Side-chain changes in a minibinder against a sliding clamp

Target, a sliding clamp: MQLSNDTRDVLKNFSSINQNLLVKSGNVINTMSAMKNIVAKATIPDTFDNEFAIYDLNEFLSAMSLFKSPTLDFGEQSVRLNEEGGGSSLKYFFSDPSVVTTPKTEITMPSVDVEFTFTQDTFNAISKASAVLGVPDVVLKGTAGGDIQLTVTDRKNETSNDFSIKVGDNSPTDFTYFFKVENLKLLGGDYKVQVSSKGISHFSHVNKSVEYFIALEQA

Starting minibinder, 69 residues: MSEEEREIREEWEELEEEFEERIEERLDEEGLSEEEREERRERLEMGMGRIMAALAAGDDSEMERILNE

Structure prediction before any mutation:
């Protein structure tokens, strides 16, 4: 089989969340962060016939990068990567499934208290501001009837420089929710974001079947 | 809604109800004013997202950890 570019992009994104990956048979890939604060799911255009475990997903993706057009030939304990048309070959051994981390249950939102669109441009602006200002926090804040804003700041330093961008209007309530920039490990694109007052958020990609649940930081 | 989706939602609702009961038990032990109790309840309830993410990973210890913070 050959992996589509969309599948390869998902695998690369999920490698930033966890180097471990359990790939189940079918067309759905799940992962979760080692700190257990991020859970991700994607429906991909490729279908795997068998289950296999990867201990170091970055290593696997690097092995694939040795080829211009790799074909994957799955065995019981390994996958063989071949150059389409011949010439090069690599045998990549799977891990024991028992040593890799994978989500065991699906998450549903306990409530939806805030909803807004999170664009690629907004994410790029927040990421740039965080790097320029040297600050790690994102504060999502609204006042009833007013704007909904994201503010990049350092919560531990009340005199830190900050950067704010509007992400919505007509806020339903007064609220303040907290994220870490480092936990926004999203595939490129636009997202519908839902936030629960019970401390979890859901990011749903607008154009692709990719979604993330991210636990909020404590107030 | 499929039967599977309904069962998943019911399981999370049961967990949320359990957590809220234990929050109230904890708050009963602390002897707080009404204002202090409301603030503490809100803070503890924000922990539900962490509990859900940990349970998705097979870690059932997060609820106790939050209640003891």
């Amino acid at each position: 089989m050959q992996l589509s570019n969309d599948t390869r992009d998902v695998l690369k994104n999920f490698s930033s969340i966890n180097q471990n990956l359990l790939v189940k048979s079918g067309n759905v890939i799940n992962t979760m962060s080692a700190m257990k604060n991020i859970v991700a799911k994607a429906t991909i255009p490729d279908t795997f016939d068998n289950e296999f475990a990867i201990y170091d997903l970055n290593e696997f993706l690097s092995a694939m990068s040795l080829f211009k057009s790799p074909t994957l030939d799955f065995g019981e304990q390994s996958v063989r990567l071949n150059e389409e048309g011949g010439g090069s070959s690599l045998k990549y051994f799977f891990s024991d499934p028992s040593v890799v981390t994978t989500p065991k249950t699906e998450i549903t939102m306990p409530s939806v208290d805030v909803e807004f669109t999170f664009t690629q441009d907004t994410f790029n602006a927040i990421s740039k501001a965080s790097a320029v200002l040297g600050v790690p926090d994102v504060v999502l804040k609204g006042t009833a009837g007013g704007d909904i804003q994201l503010t990049v700041t350092d919560r531990k330093n009340e005199t830190s420089n900050d950067f704010s961008i509007k992400v919505g209007d007509n806020s339903p309530t007064d609220f303040t929710y907290f994220f870490k920039v480092e936990n926004l490990k999203l595939l490129g694109g636009d997202y519908k974001v839902q936030v629960s007052s019970k401390g979890i958020s859901h990011f749903s990609h607008v154009n692709k079947s990719v979604e993330y649940f991210i636990a909020l930081e404590q107030a | 809604m499929s039967e599977e989706e309904r069962e998943i939602r019911e399981e999370w609702e049961e967990l949320e109800e359990e957590f809220e009961e234990r929050i109230e038990e904890r708050l009963d032990e602390e002897g707080l004013s009404e204002e202090e109790r409301e603030e503490r309840r809100e803070r503890l309830e924000m922990g539900m997202g962490r509990i859900m993410a940990a349970l998705a990973a097979g870690d059932d210890s997060e609820m106790e950890r939050i209640l003891n913070e």

The site combined target strand residues, including Met32, Tyr177 and Ile200, with loops bearing Lys36, Lys104 to Pro110, Lys198 and Leu216. From the binder's first helix, Ile8 and Trp12 met target Glu106 and Ile107, while Glu16 and Glu20 formed salt bridges with Lys198. The second helix lay across the site, and the following loop paired binder Asp59 with target Lys36.

All structures and binding outcomes here were computed, and none was tested by experiment. Each step made one change to the parent, the best design up to that point.

Step 1. Changing Leu55 to Phe gave a better predicted binder. Both side chains, in the second helix, only grazed target Thr105, so direct contact did not explain the gain. Elsewhere, binder Met52 came to rest against target Ile200, and binder Glu20 lost its salt bridge with Lys198. The added nonpolar packing may have outweighed that loss. Phe55 was carried forward.

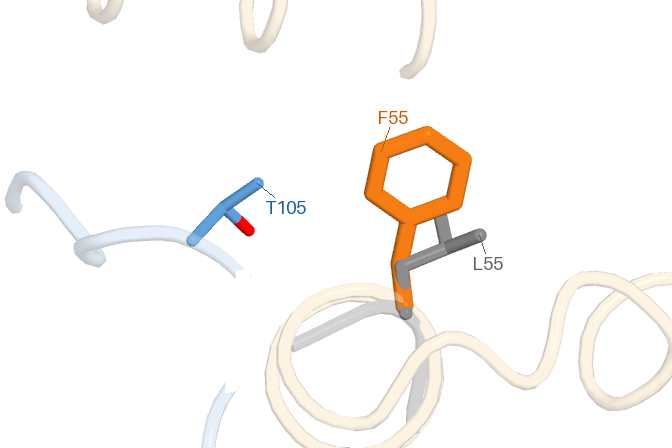
Leu55 to Phe beside target Thr105, with the old side chain in gray, the new one in orange and target residues in blue. These views use one predicted model apiece and draw its polar contacts as dashes; the text follows the consensus of the predictions, so the two can differ.

Step 2. Asp59 to Ser was predicted to impair binding severely. In the parent, this loop aspartate lay against target Lys36 and formed a salt bridge with it. With serine, which is shorter and uncharged, the model could not place the binder reliably. The charge pair probably helped to anchor this end of the interface, and Asp59 stayed.

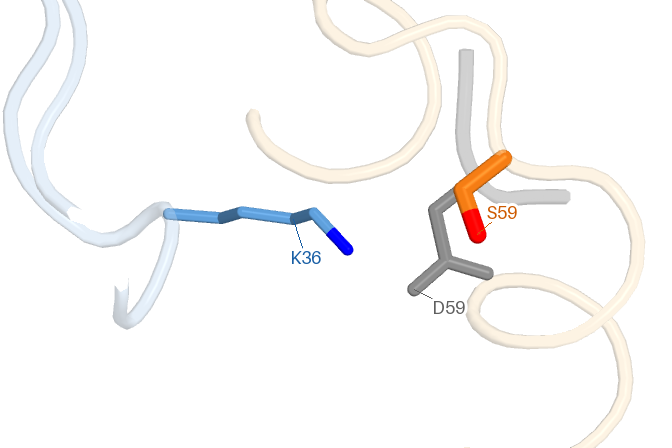
Asp59 to Ser, shown with target Lys36.

Step 3. With Ile8 changed to Ser, the design was less likely to bind, by the model. Isoleucine in the first helix had packed against target Glu106, whereas serine only brushed Glu106 and Thr108. The salt bridge from binder Glu20 to Lys198 returned but did not compensate. A polar hydroxyl may have been a poor substitute for a nonpolar surface here, and the parent was kept.

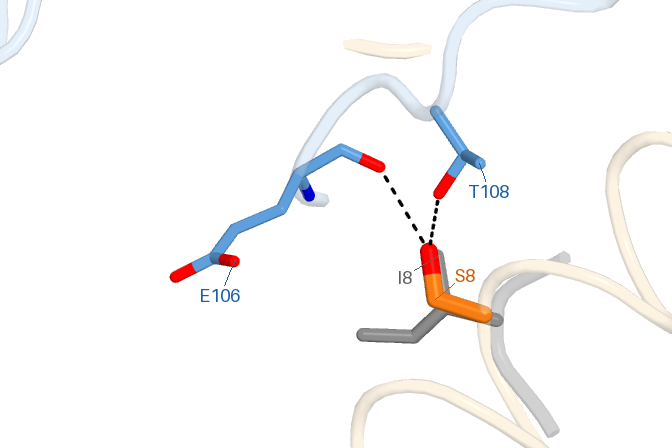
Ile8 to Ser, shown with target Glu106 and Thr108.

Step 4. Ala53 to Glu produced a far poorer predicted binder. The alanine, in the second helix, lightly touched target Met32, Lys36, Asn37, Val39 and Ile107. The glutamate variant had no dependable pose from which to read contacts. Despite the nearby lysine, these surroundings were largely nonpolar, and burying a carboxylate there was probably costly. The change was dropped.

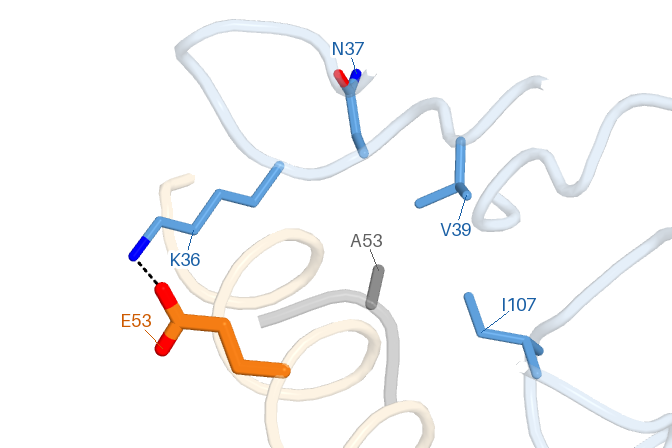
Ala53 to Glu among target Lys36, Asn37, Val39 and Ile107.

Step 5. Changing Glu16 to Met made binding much less likely, by the model. This first-helix glutamate had both packed against target Lys198 and paired with its charge, and without it no convincing complex emerged. Methionine offers a long chain for packing but no charge, which suggested that the salt bridge was what mattered in this parent. Glu16 was retained.

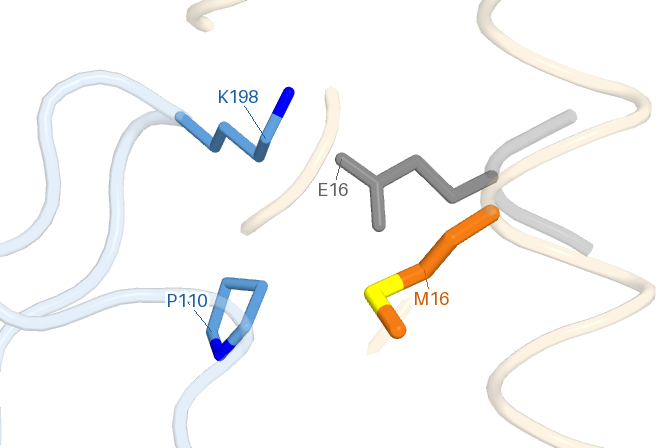
Glu16 to Met, shown with target Pro110 and Lys198.

Step 6. Ile8 to Ala was predicted to improve binding. Alanine still packed against target Glu106, and the binder shifted position. Binder Arg9 gained a salt bridge with Glu106, while binder Glu5 also moved against that residue despite their like charges. The shift cost the hydrogen bond from Trp12 to the Glu106 backbone, the salt bridge from Glu16 to Lys198 and the packing of Met52 on Pro110. With such mixed effects the cause was uncertain, but the contrast with serine suggested that a small side chain suited position 8 provided it was nonpolar. This design became the parent.

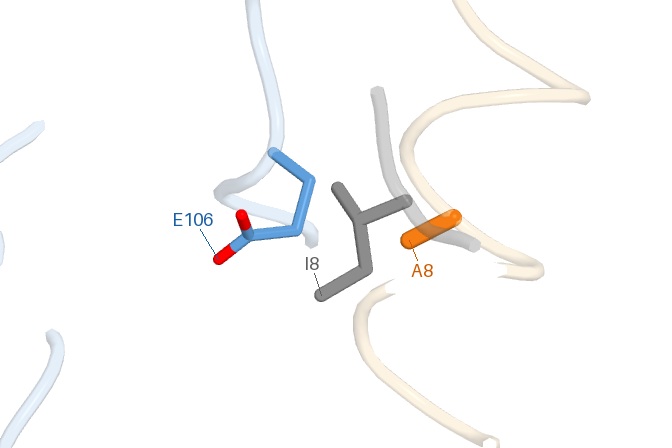
Ile8 to Ala beside target Glu106, with the old binder superimposed on the new pose.

Step 7. Glu45 to Asp impaired predicted binding sharply. The glutamate, in the second helix, had rested against target Lys198, and the aspartate variant could not be positioned with confidence. Aspartate keeps the charge but is one methylene shorter and less favorable in a helix, so lost reach or a less stable helix may have been responsible. Glu45 remained.

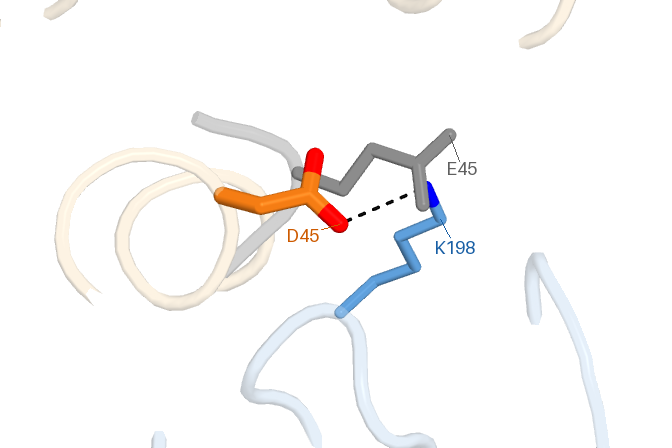
Glu45 to Asp, shown with target Lys198.

Step 8. Changing Ala53 to Leu yielded a far better predicted binder. In the parent, alanine packed only against target Lys36, whereas leucine also reached Asn37, Ile107, Ile200 and Ala215. The pose shifted, bringing binder Trp12 onto Thr105 and restoring both its hydrogen bond to the Glu106 backbone and the salt bridge from Glu16 to Lys198. Binder Arg9 gave up its Glu106 salt bridge and its packing on Thr108, and Glu5 no longer packed on Glu106. Leucine appeared to fill a mostly hydrophobic pocket that alanine had left partly empty and that charged glutamate had not suited. Leu53 was carried forward.

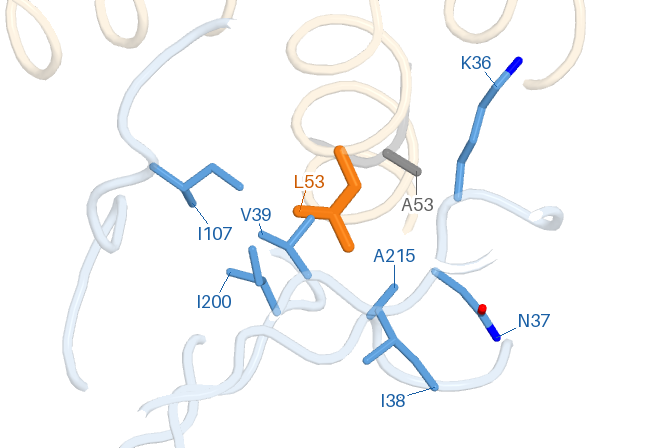
Ala53 to Leu among target Lys36, Asn37, Ile38, Val39, Ile107, Ile200 and Ala215.

Step 9. Ser61 to Ala resulted in a poorer predicted binder. Neither residue, in the third helix, made lasting contact with the target, yet binder Trp12 lost its packing on Thr105 and Ile107 and its hydrogen bond to the Glu106 backbone. Serine can stabilize the start of a helix, so an effect through the binder's fold was possible, though the contacts did not establish one. Ser61 was kept.

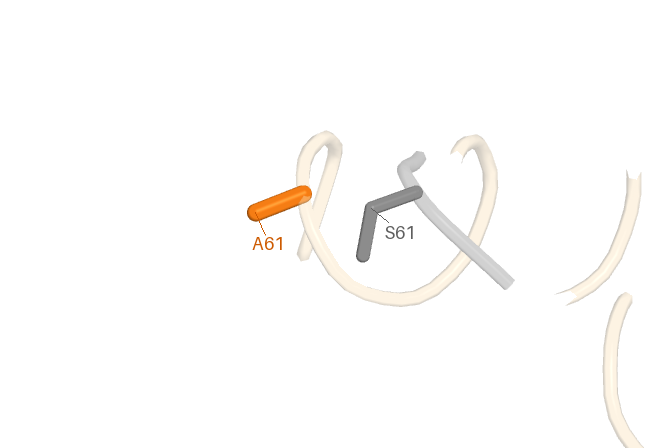
Ser61 to Ala, with no target residue near enough to draw.

Step 10. Arg50 to Lys left predicted binding about the same. Arginine in the second helix had skimmed target Ala215 and Gln218, while lysine settled against Lys36 and Asn37. The new packing brought no clear benefit, perhaps because it placed a positive charge near another. The parent stood.

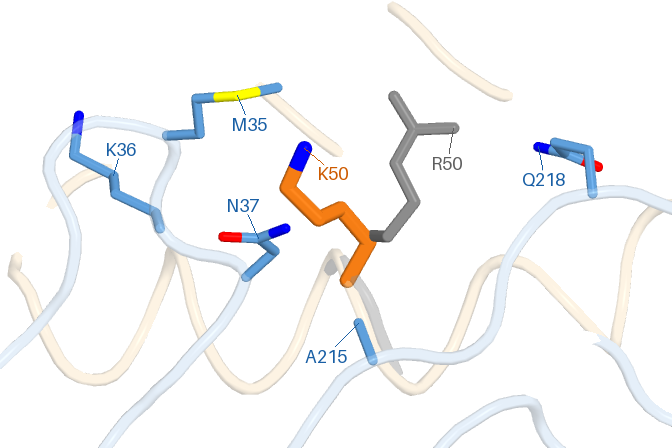
Arg50 to Lys, shown with target Met35, Lys36, Asn37, Ala215 and Gln218.

Step 11. Arg43 to Gly was predicted to impair binding. This second-helix position had no stable target contact before or after. Binder Met52 gained packing on target Ile200, but Trp12 lost its hold on Thr105, Glu106 and Ile107. Glycine tends to destabilize helices and may have loosened the scaffold that presented the interface. The change was not kept.

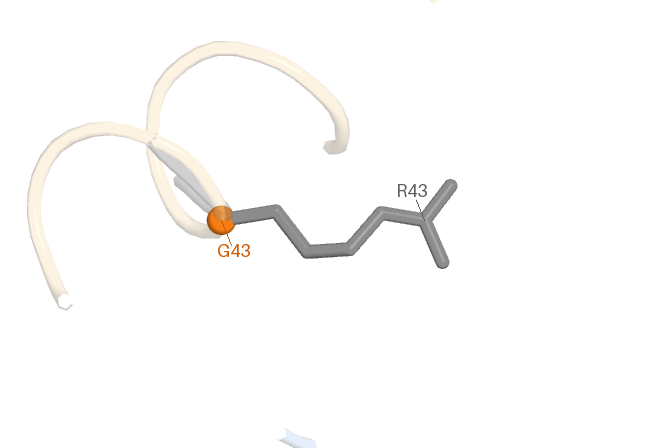
Arg43 to Gly, with no target residue within drawing range.

Step 12. After binder Glu36 was changed to Ala, the design was about as likely to bind, by the model. Neither side chain engaged the target from this part of the second helix. Alanine suits helices well, which may explain why it was tolerated. The parent was unchanged.

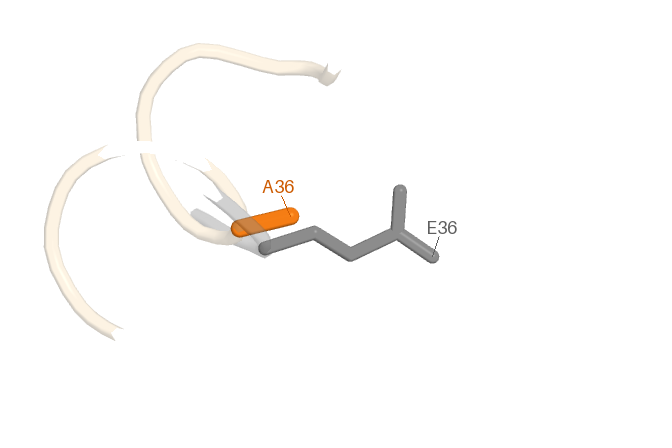
Binder Glu36 to Ala, with no target residue close enough to show.

Step 13. Met48 to Asp gave a much poorer predicted binder. Methionine in the second helix had packed against target Lys198, and their backbones had shared a hydrogen bond. Aspartate held neither contact, although its charge might have seemed a match for lysine. The pose shifted, moving binder Trp12 from Thr105, Glu106 and Ile107 to Pro110 and Ile200, and binder Met46 gained a backbone hydrogen bond to Gln218. The long nonpolar side chain had probably helped to seat the helix, and Met48 stayed.

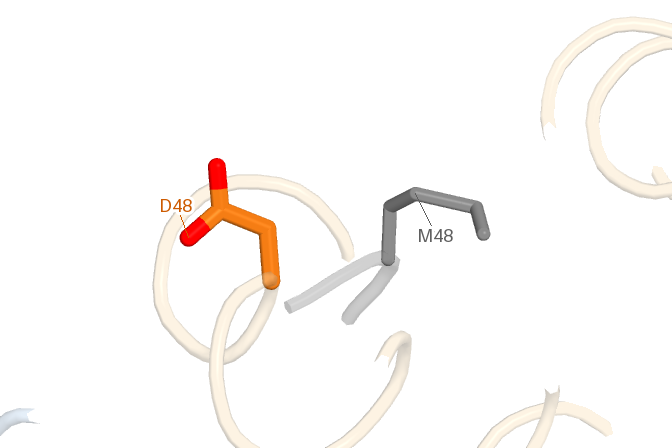
Met48 to Asp, with the old binder superimposed on the new pose and no target residue near enough to draw.

Step 14. Glu21 to Arg made little difference to predicted binding. Neither residue, in the first helix, touched the target consistently, so the reversed charge apparently had no partner there to attract or repel. Glu21 was retained.

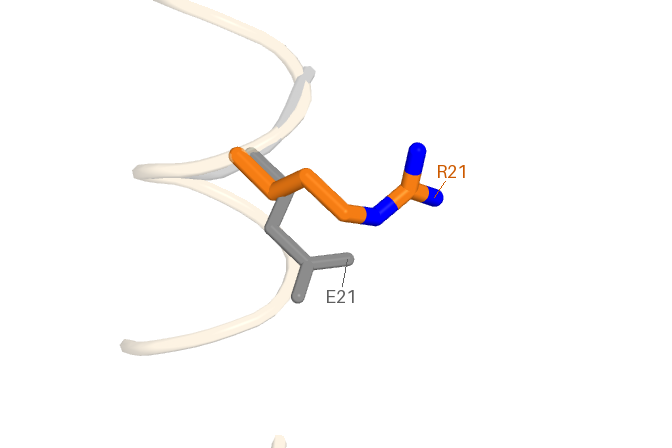
Glu21 to Arg, with no target residue close enough to appear.

Step 15. With Glu3 changed to Leu, predicted binding was essentially unchanged. This position near the start of the first helix made no persistent target contact in either form, leaving the added nonpolar surface unused. The parent was kept.

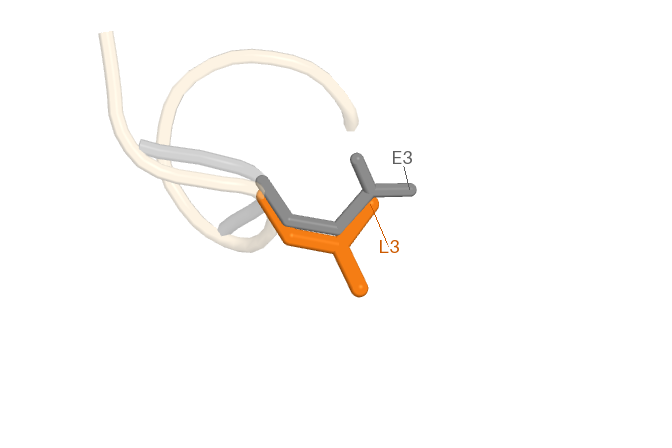
Glu3 to Leu, with no target residue near enough to show.

The best design overall came from step 8 and combined Leu55 to Phe, Ile8 to Ala and Ala53 to Leu. It was a far better predicted binder than the starting design, and its interface was modelled with confidence.

Final minibinder: MSEEEREAREEWEELEEEFEERIEERLDEEGLSEEEREERRERLEMGMGRIMLAFAAGDDSEMERILNE

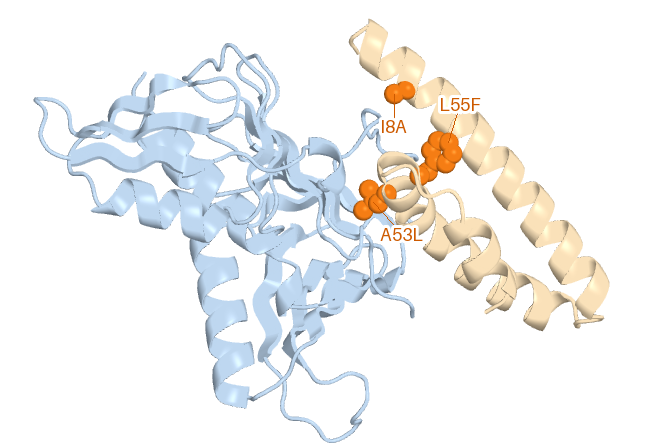
The whole final complex, with the target in pale blue, the binder in pale orange and the side chains that differ from the start as orange spheres.

The predictions favored a hydrophobic center flanked by charge pairs. At the center, binder position 53 called for a sizable nonpolar side chain, leucine, reaching target Ile107, Ile200 and Ala215. Around it, Met46 lay on target Tyr177 and Leu216, Met52 on Pro110, Ala56 on Ile107 and Ala57 on Met32, although these positions were not varied. Phenylalanine was preferred to leucine at position 55, and alanine to isoleucine or serine at position 8. Trp12 lay along target Thr105 to Ile107, and changes that dislodged it from the final arrangement impaired predicted binding.

At the flanks, the model favored acidic Asp59 against target Lys36 and acidic Glu16 against Lys198, which Glu20 also reached. Met48 packed on that same lysine, and the backbones of Met48 and Gly49 hydrogen-bonded to its backbone. The predictions argued against removing the charge at 16 or 59, introducing an acid at 48 or 53, and shortening Glu45. Away from the interface, they disfavored glycine at 43 and alanine at 61, while the changes tried at 3, 21 and 36 mattered little.